Substitutions in an antibody Fv against a Nocardioides DivIVA domain-containing protein

The target was a DivIVA domain-containing protein from Nocardioides: MDGTYDAQAGTRFPTTKWREGYDVASVDEFVARAERAVSFRDGSVRSEDVEQVRFAPVRWRTGYDMDAVDTHLEQLASQLKGIES

The starting Fv, numbered sequentially along each chain, was: VH: EVQLQESGPSLVKPSQTLSLTCSVTGDSVEDDGWSWIRKFPGNKLEYMGYISDEGQTGYHPSLKSRISITRDTSKNQHYLQLSSVTTEDTATYYCANDYLDYWGEGTLVTVSA VL: DIVLTQSPATLSVTPGDSVSLSCRASQSVSKSLHWYQQKSHESPRLLIKYISDRESGIPSRFSGSGSGTDFTLSINSVETEDFGMYFCQQSYGSLLTFGGGTKLEIK

The predicted pose of the binder on its target:
Amino acid sequence: MDGTYDAQAGTRFPTTKWREGYDVASVDEFVARAERAVSFRDGSVRSEDVEQVRFAPVRWRTGYDMDAVDTHLEQLASQLKGIES
Amino acid sequence: EVQLQESGPSLVKPSQTLSLTCSVTGDSVEDDGWSWIRKFPGNKLEYMGYISDEGQTGYHPSLKSRISITRDTSKNQHYLQLSSVTTEDTATYYCANDYLDYWGEGTLVTVSA
Amino acid sequence: DIVLTQSPATLSVTPGDSVSLSCRASQSVSKSLHWYQQKSHESPRLLIKYISDRESGIPSRFSGSGSGTDFTLSINSVETEDFGMYFCQQSYGSLLTFGGGTKLEIK
Repeated sequence: MDGTYDAQAGTRFPTTKWREGYDVASVDEFVARAERAVSFRDGSVRSEDVEQVRFAPVRWRTGYDMDAVDTHLEQLASQLKGIES
Repeated sequence: EVQLQESGPSLVKPSQTLSLTCSVTGDSVEDDGWSWIRKFPGNKLEYMGYISDEGQTGYHPSLKSRISITRDTSKNQHYLQLSSVTTEDTATYYCANDYLDYWGEGTLVTVSA
Repeated sequence: DIVLTQSPATLSVTPGDSVSLSCRASQSVSKSLHWYQQKSHESPRLLIKYISDRESGIPSRFSGSGSGTDFTLSINSVETEDFGMYFCQQSYGSLLTFGGGTKLEIK
């Protein structure tokens, strides 16, 4: 099925080949920072930052599957809210 | 600000090749992707295809055998060619950027004997 | 192809009315659903991107909502300048497609 992600090893999220996705570098950079903030509980990324983040869309090149990234961001925001309360 | 302007013939005979130019100002044509869209009589919009910032193209499946989208970085222009036209290709043709937030003014092309 | 079905085809209103225009996708388009306005003799104008993000310069009376397959463009207190065609457009699939449009006209 065209537009489905390619499950190749070594990426944080499924990638897209034939549909709109998020810029890989931007997602990887932000998610790494947010995951570190969860692990270290240091406030370096707040739940509000995760809720407000916007990644550049890409279409005719490899990008991350938007639904997969958005689901993970929801989980990160929830974890950060737990730390903040 | 990006500005786009279509130019080319307004009347084309059946079986000929329709050739349109999109002139870009406020951006370099090699720095973004560019698209062609047409609007048929009756207000139906059809996405025709694109050329990416890296020069890769993609086309509507129904047009694939007849369409070519190219660019010329020295003139800061991109182009549409549609071969073997019929009266069903009569439409207003627009160029746009890849995110479809900047559009040209559109040019009506009539295909008639 | 991802088909976008807009309803109603025509919506007749008096300035000051509030209206809702519907766009239904034949399969999920995630959040890659956008709205355009096109007035007579003009090119399409992007109003709303990614369901609800208003483009710069678009009046706040325009708003978008929905998810997956069902989307709505709302216009609170229609002004005379708002009459014209409205199209939804999806950028999720490999082939970009537009809805058939809703004509907003004066009653």

All structures and outcomes here are computed predictions that have not been checked by experiment.

1. The first design was light S91->H/G93->S. Light S91 had hydrogen-bonded to target E20, while light G93 only grazed target W18. Under this pair, predicted affinity moved downward, and the starting Fv stayed as the template. No reliable binding geometry emerged, so the contacts offered no explanation, and neither substitution could be blamed alone.

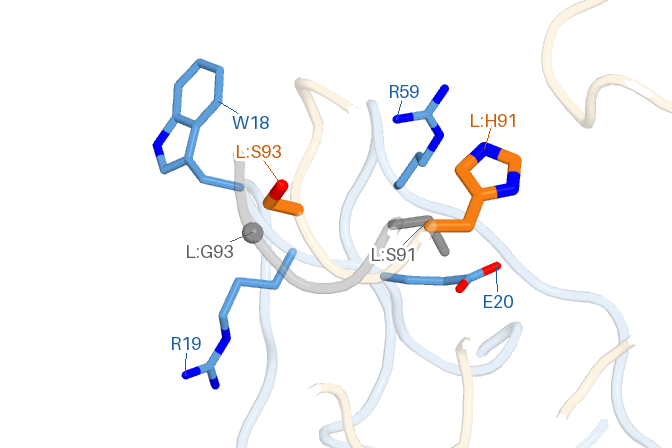
Light S91->H/G93->S near target W18, R19, E20 and R59, with old side chains gray, new ones orange and target residues blue. Dashes in these pictures mark polar contacts in a single prediction; a bond that most other predictions lack is treated as absent in the text.

2. Light S91->D changed only the serine, with its hydrogen bond to target E20. Modelled binding deteriorated sharply versus the template. The Fv could not be placed with confidence, but a carboxylate beside target E20 would plausibly be repelled.

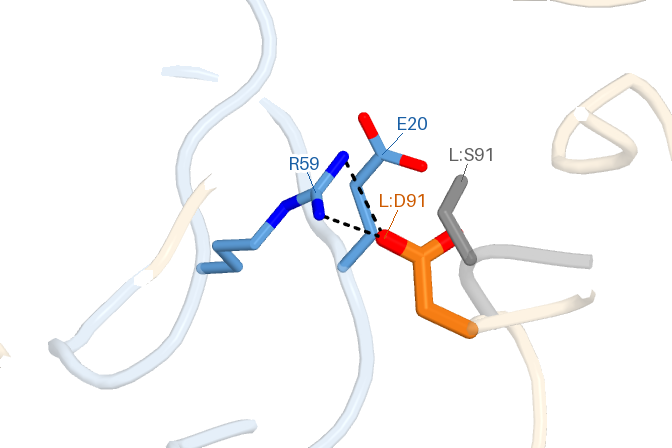
Light S91->D with target E20 and R59.

3. Heavy Y50->F removed the hydroxyl from a ring lying against target W60. It likely made the Fv neither tighter nor looser, and was not carried forward. The phenylalanine still met W60, suggesting that the ring supplied the contact and the hydroxyl added little.

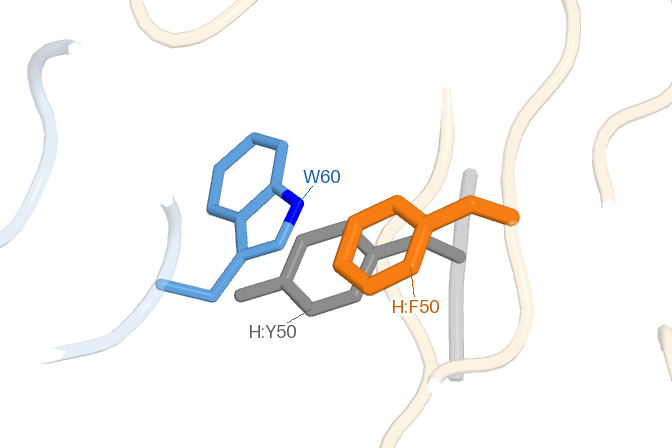
Heavy Y50->F beside target W60.

4. Light S30->I replaced a serine hydrogen-bonded to target D67. In a word, the prediction was worse. Isoleucine's side chain cannot form that bond, which may have been the cost, though the modelled arrangement was too uncertain to tell.

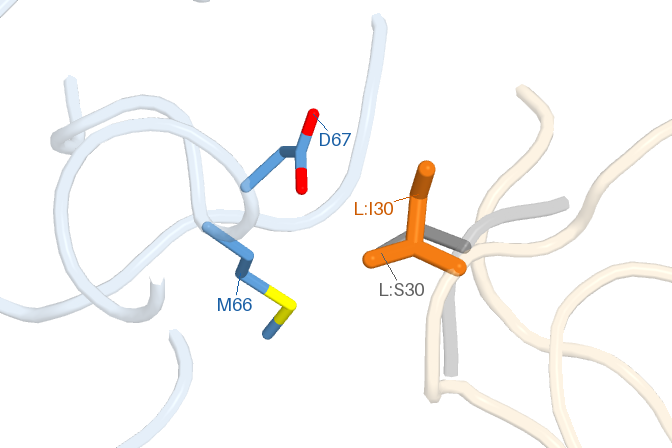
Light S30->I with target M66 and D67.

5. Next came heavy Y99->F/light S94->P. The tyrosine had rested on target P57 and hydrogen-bonded to its backbone; the serine had lain against target W18, sharing a backbone-to-backbone hydrogen bond. The pair seemed favorable to predicted binding and entered the template. Both new residues kept the packing and lost those bonds. Proline may have stiffened light CDR-L3, and phenylalanine may have suited the nonpolar P57 ring, but their contributions could not be separated.

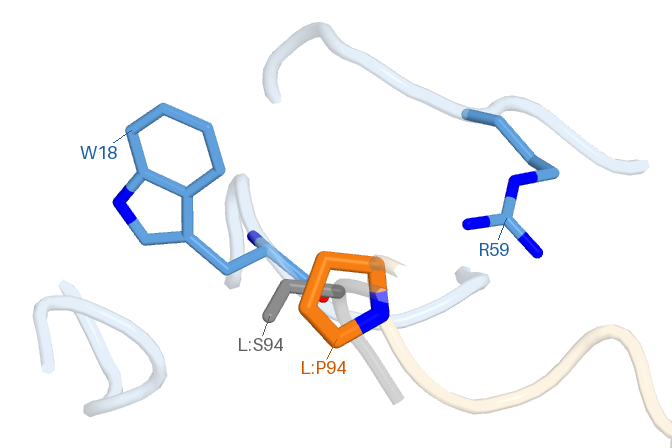
Light S94->P with target W18 and R59.

6. Light S32->T added a methyl group to another hydrogen-bond partner of target E20. Predicted affinity hardly moved, so the template kept serine. Threonine touched E20 without bonding to it, and light Y92 lost its backbone bond to E20. Heavy F99 gained contact with target V58, perhaps offsetting those losses.

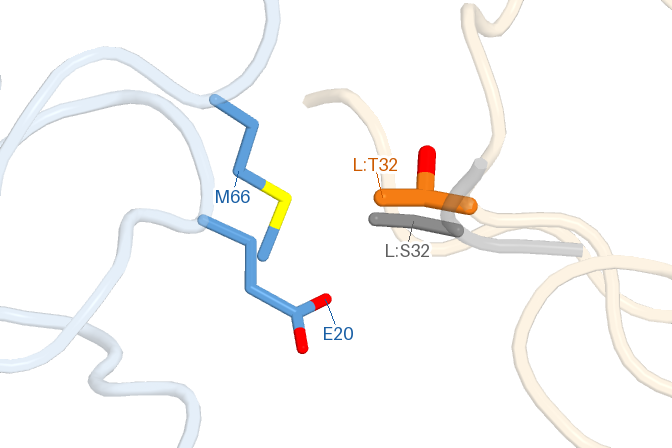
Light S32->T with target E20 and M66.

7. Heavy S52->Q lengthened a CDR-H2 residue that had scarcely reached target W60. Computed binding improved, and this became the template. Glutamine lay against W60 and hydrogen-bonded to the backbone of target R59 and W60, so its reach and amide probably both helped. Elsewhere, heavy Y47 met W60 and light K31 met target M66, while heavy D98 lost its packing against W60.

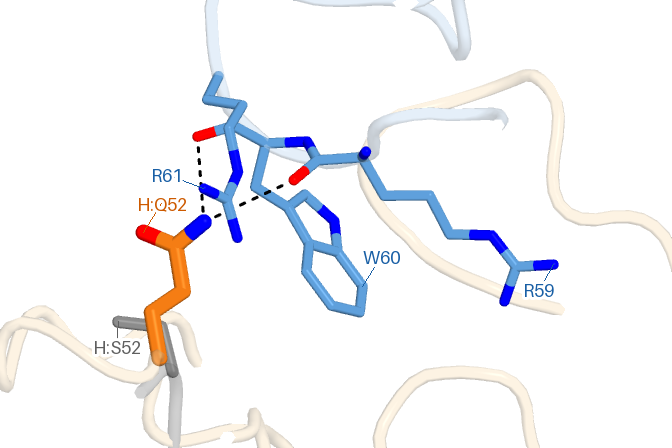
Heavy S52->Q with target R59, W60 and R61.

8. Heavy D98->E extended a CDR-H3 residue that had a backbone hydrogen bond with target R59. The Fv was predicted to be a tighter binder, and the substitution was carried forward. Glutamate kept that bond and restored contact with target W60. The extra methylene presumably bridged the gap while leaving the charge unchanged.

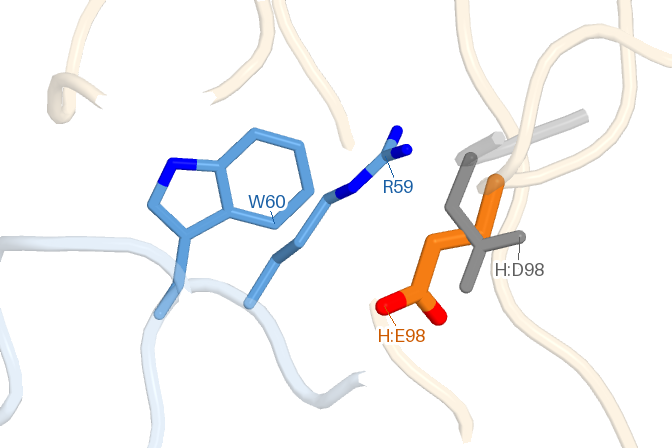
Heavy D98->E with target R59 and W60.

9. Heavy Q52->D replaced the glutamine that touched target W60 and bonded to the target R59 backbone. I would sum up the prediction as much worse. Aspartate made neither contact and only brushed target R61, although heavy E98 gained a salt bridge to R61. The shorter side chain probably lacked both the reach and a donor for the backbone bond.

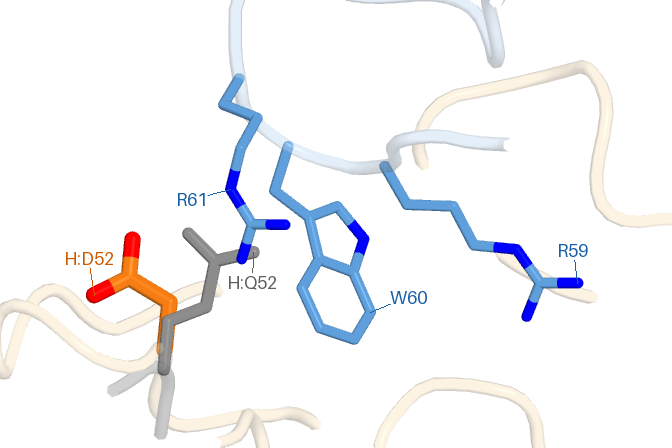
Heavy Q52->D with target R59, W60 and R61.

10. Light S32->T was tried again on the updated template, where serine still bonded to target E20. This time it appeared unfavorable to modelled binding. Threonine again traded the bond for simple contact, while light K31 lost target M66 and light Y50 lost a hydrogen bond to target R59. The branched side chain may have disturbed its neighbors in both designs, here with no compensating contact.

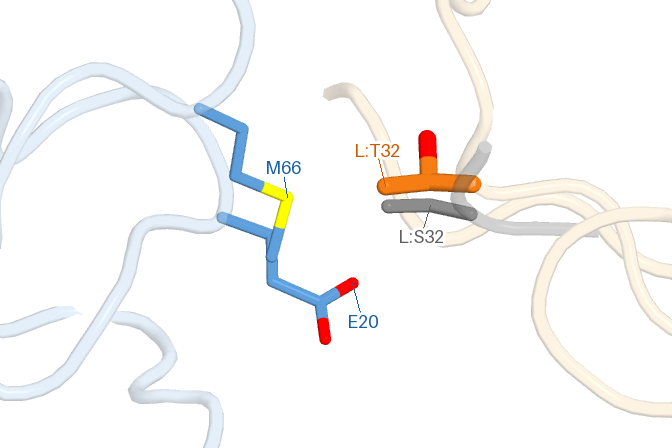
Light S32->T in the updated template, with target E20 and M66.

11. Light L96->M altered a CDR-L3 leucine nestled against target W60. Predicted affinity dropped steeply. Methionine lay against target R59 instead, and heavy Y47 also lost W60. Light Y50 and S91 lost their hydrogen bonds to R59, though light S91 and G93 gained backbone bonds to it. Leucine's branched shape probably supported this arrangement in a way that hydrophobicity alone could not.

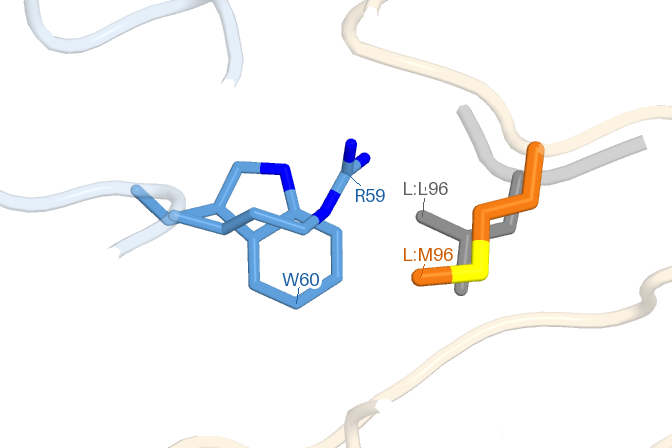
Light L96->M with target R59 and W60.

12. Light Y50->W enlarged a CDR-L2 ring that contacted target E20 and P57 and hydrogen-bonded to target E20 and R59. Computed binding deteriorated greatly versus the template. Tryptophan kept the packing but made neither bond. Light S91 also lost its R59 bond and heavy Y47 lost target W60, while light L96 gained contact with R59. Unlike the hydroxyl on heavy Y50, this one seemed important, although added bulk may also have hurt.

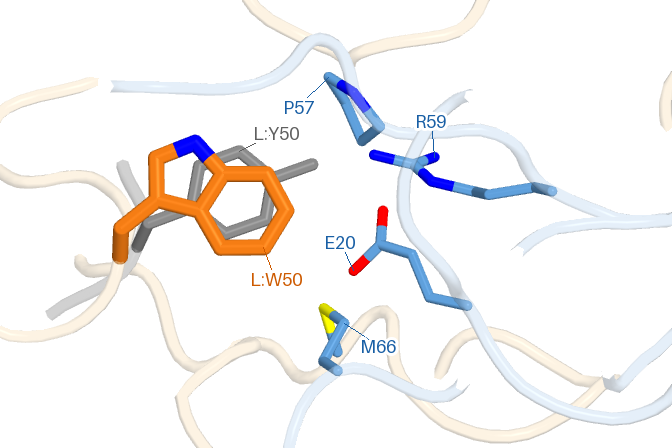
Light Y50->W with target E20, P57, R59 and M66.

13. Heavy Q52->G removed the side chain that engaged target W60 and the target R59 backbone. It likely made the Fv a far looser binder in the model. Glycine only skimmed W60, heavy Y47 lost W60, and light Y50 lost its R59 bond. New links from heavy Q56 to the W60 backbone and heavy E98 to target R61 apparently could not replace glutamine's reach.

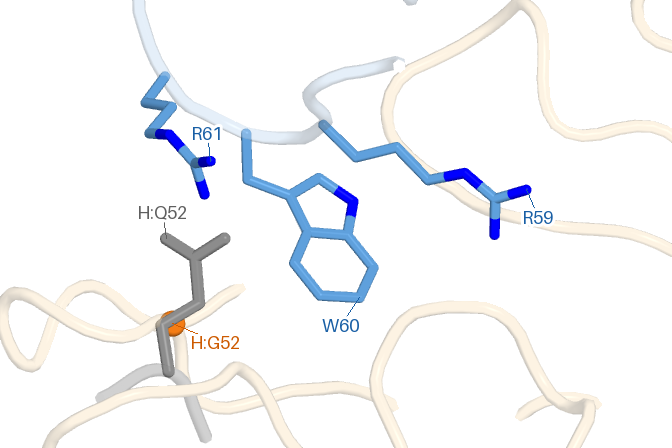
Heavy Q52->G with target R59, W60 and R61.

14. Light Y50->R/L96->V changed both the tyrosine engaging target E20, P57 and R59 and the leucine against target W60. In short, the prediction was much worse. Arginine formed a salt bridge with E20, bonded to target Y22 and lay against Y22 and target M66, while valine hardly reached R59. Light K31 lost its Y22 bond and M66 contact, and light S91 its R59 bond. Arginine may have displaced light K31 and valine may have been too short, but neither was tested alone.

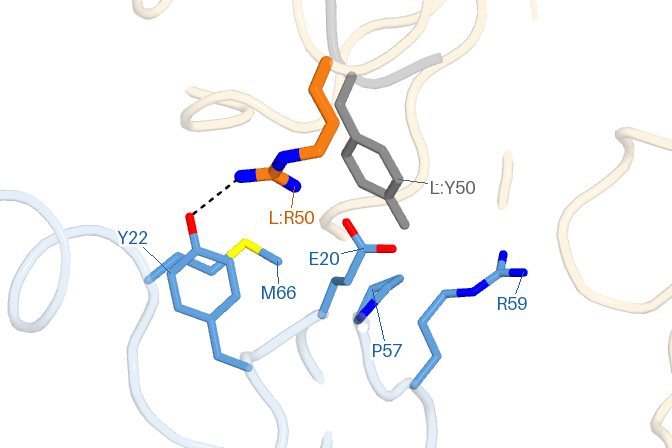
Light Y50->R with target E20, Y22, P57, R59 and M66.

15. Light P94->L replaced a proline that sat against target W18 and had a backbone hydrogen bond with target W60. It seemed unfavorable to predicted binding and was not kept. Leucine retained both interactions, so the contacts did not explain the decline; a more flexible loop is one possibility.

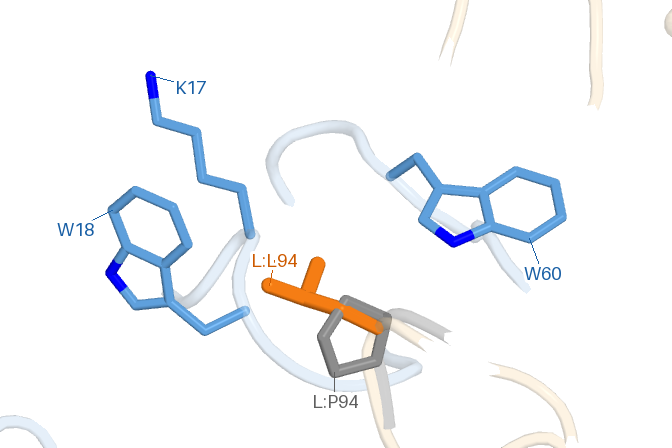
Light P94->L with target K17, W18 and W60.

The best overall was design 8, carrying heavy S52->Q/D98->E/Y99->F and light S94->P. It had a confidently modelled interface and was predicted to bind far better than the starting Fv.

Its sequence was: VH: EVQLQESGPSLVKPSQTLSLTCSVTGDSVEDDGWSWIRKFPGNKLEYMGYIQDEGQTGYHPSLKSRISITRDTSKNQHYLQLSSVTTEDTATYYCANEFLDYWGEGTLVTVSA VL: DIVLTQSPATLSVTPGDSVSLSCRASQSVSKSLHWYQQKSHESPRLLIKYISDRESGIPSRFSGSGSGTDFTLSINSVETEDFGMYFCQQSYGPLLTFGGGTKLEIK

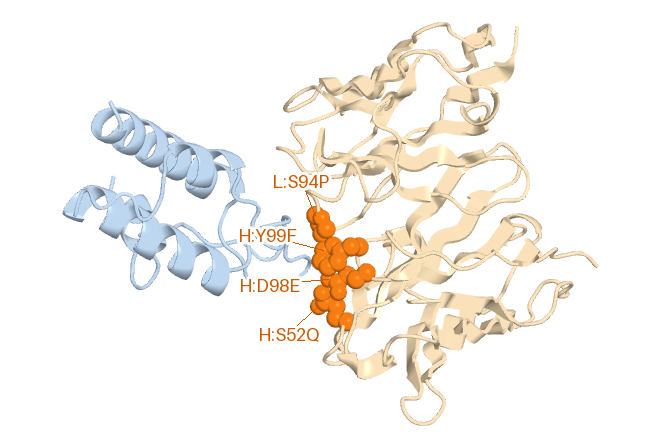
The whole final complex, with the target pale blue, the Fv pale orange and side chains that differ from the start as orange spheres.

The predictions favored enclosing target W60 with side chains of suitable reach and shape: glutamine at heavy 52, glutamate at heavy 98, leucine at light 96, and aromatic rings at heavy 47 and 50, with either tyrosine or phenylalanine at the latter. Heavy F99 against target P57 and R59 and light P94 against target W18 were favored as a pair.

Around target E20, they favored the neutral hydroxyls of light S32, Y50 and S91, the last two also bonding to target R59. A small polar residue suited light 30, beside target D67. Light Y92 against target R19 and the salt bridges from heavy D53, light K31 and light D53 to target R61, D70 and R54, respectively, completed the interface, though these positions were never varied.

The predictions argued against short residues at heavy 52, an acid at light 91, tryptophan at light 50, methionine at light 96, isoleucine at light 30 and leucine at light 94. Threonine at light 32 was neutral at best. New salt bridges did not rescue designs that gave up the close fit around target R59 and W60.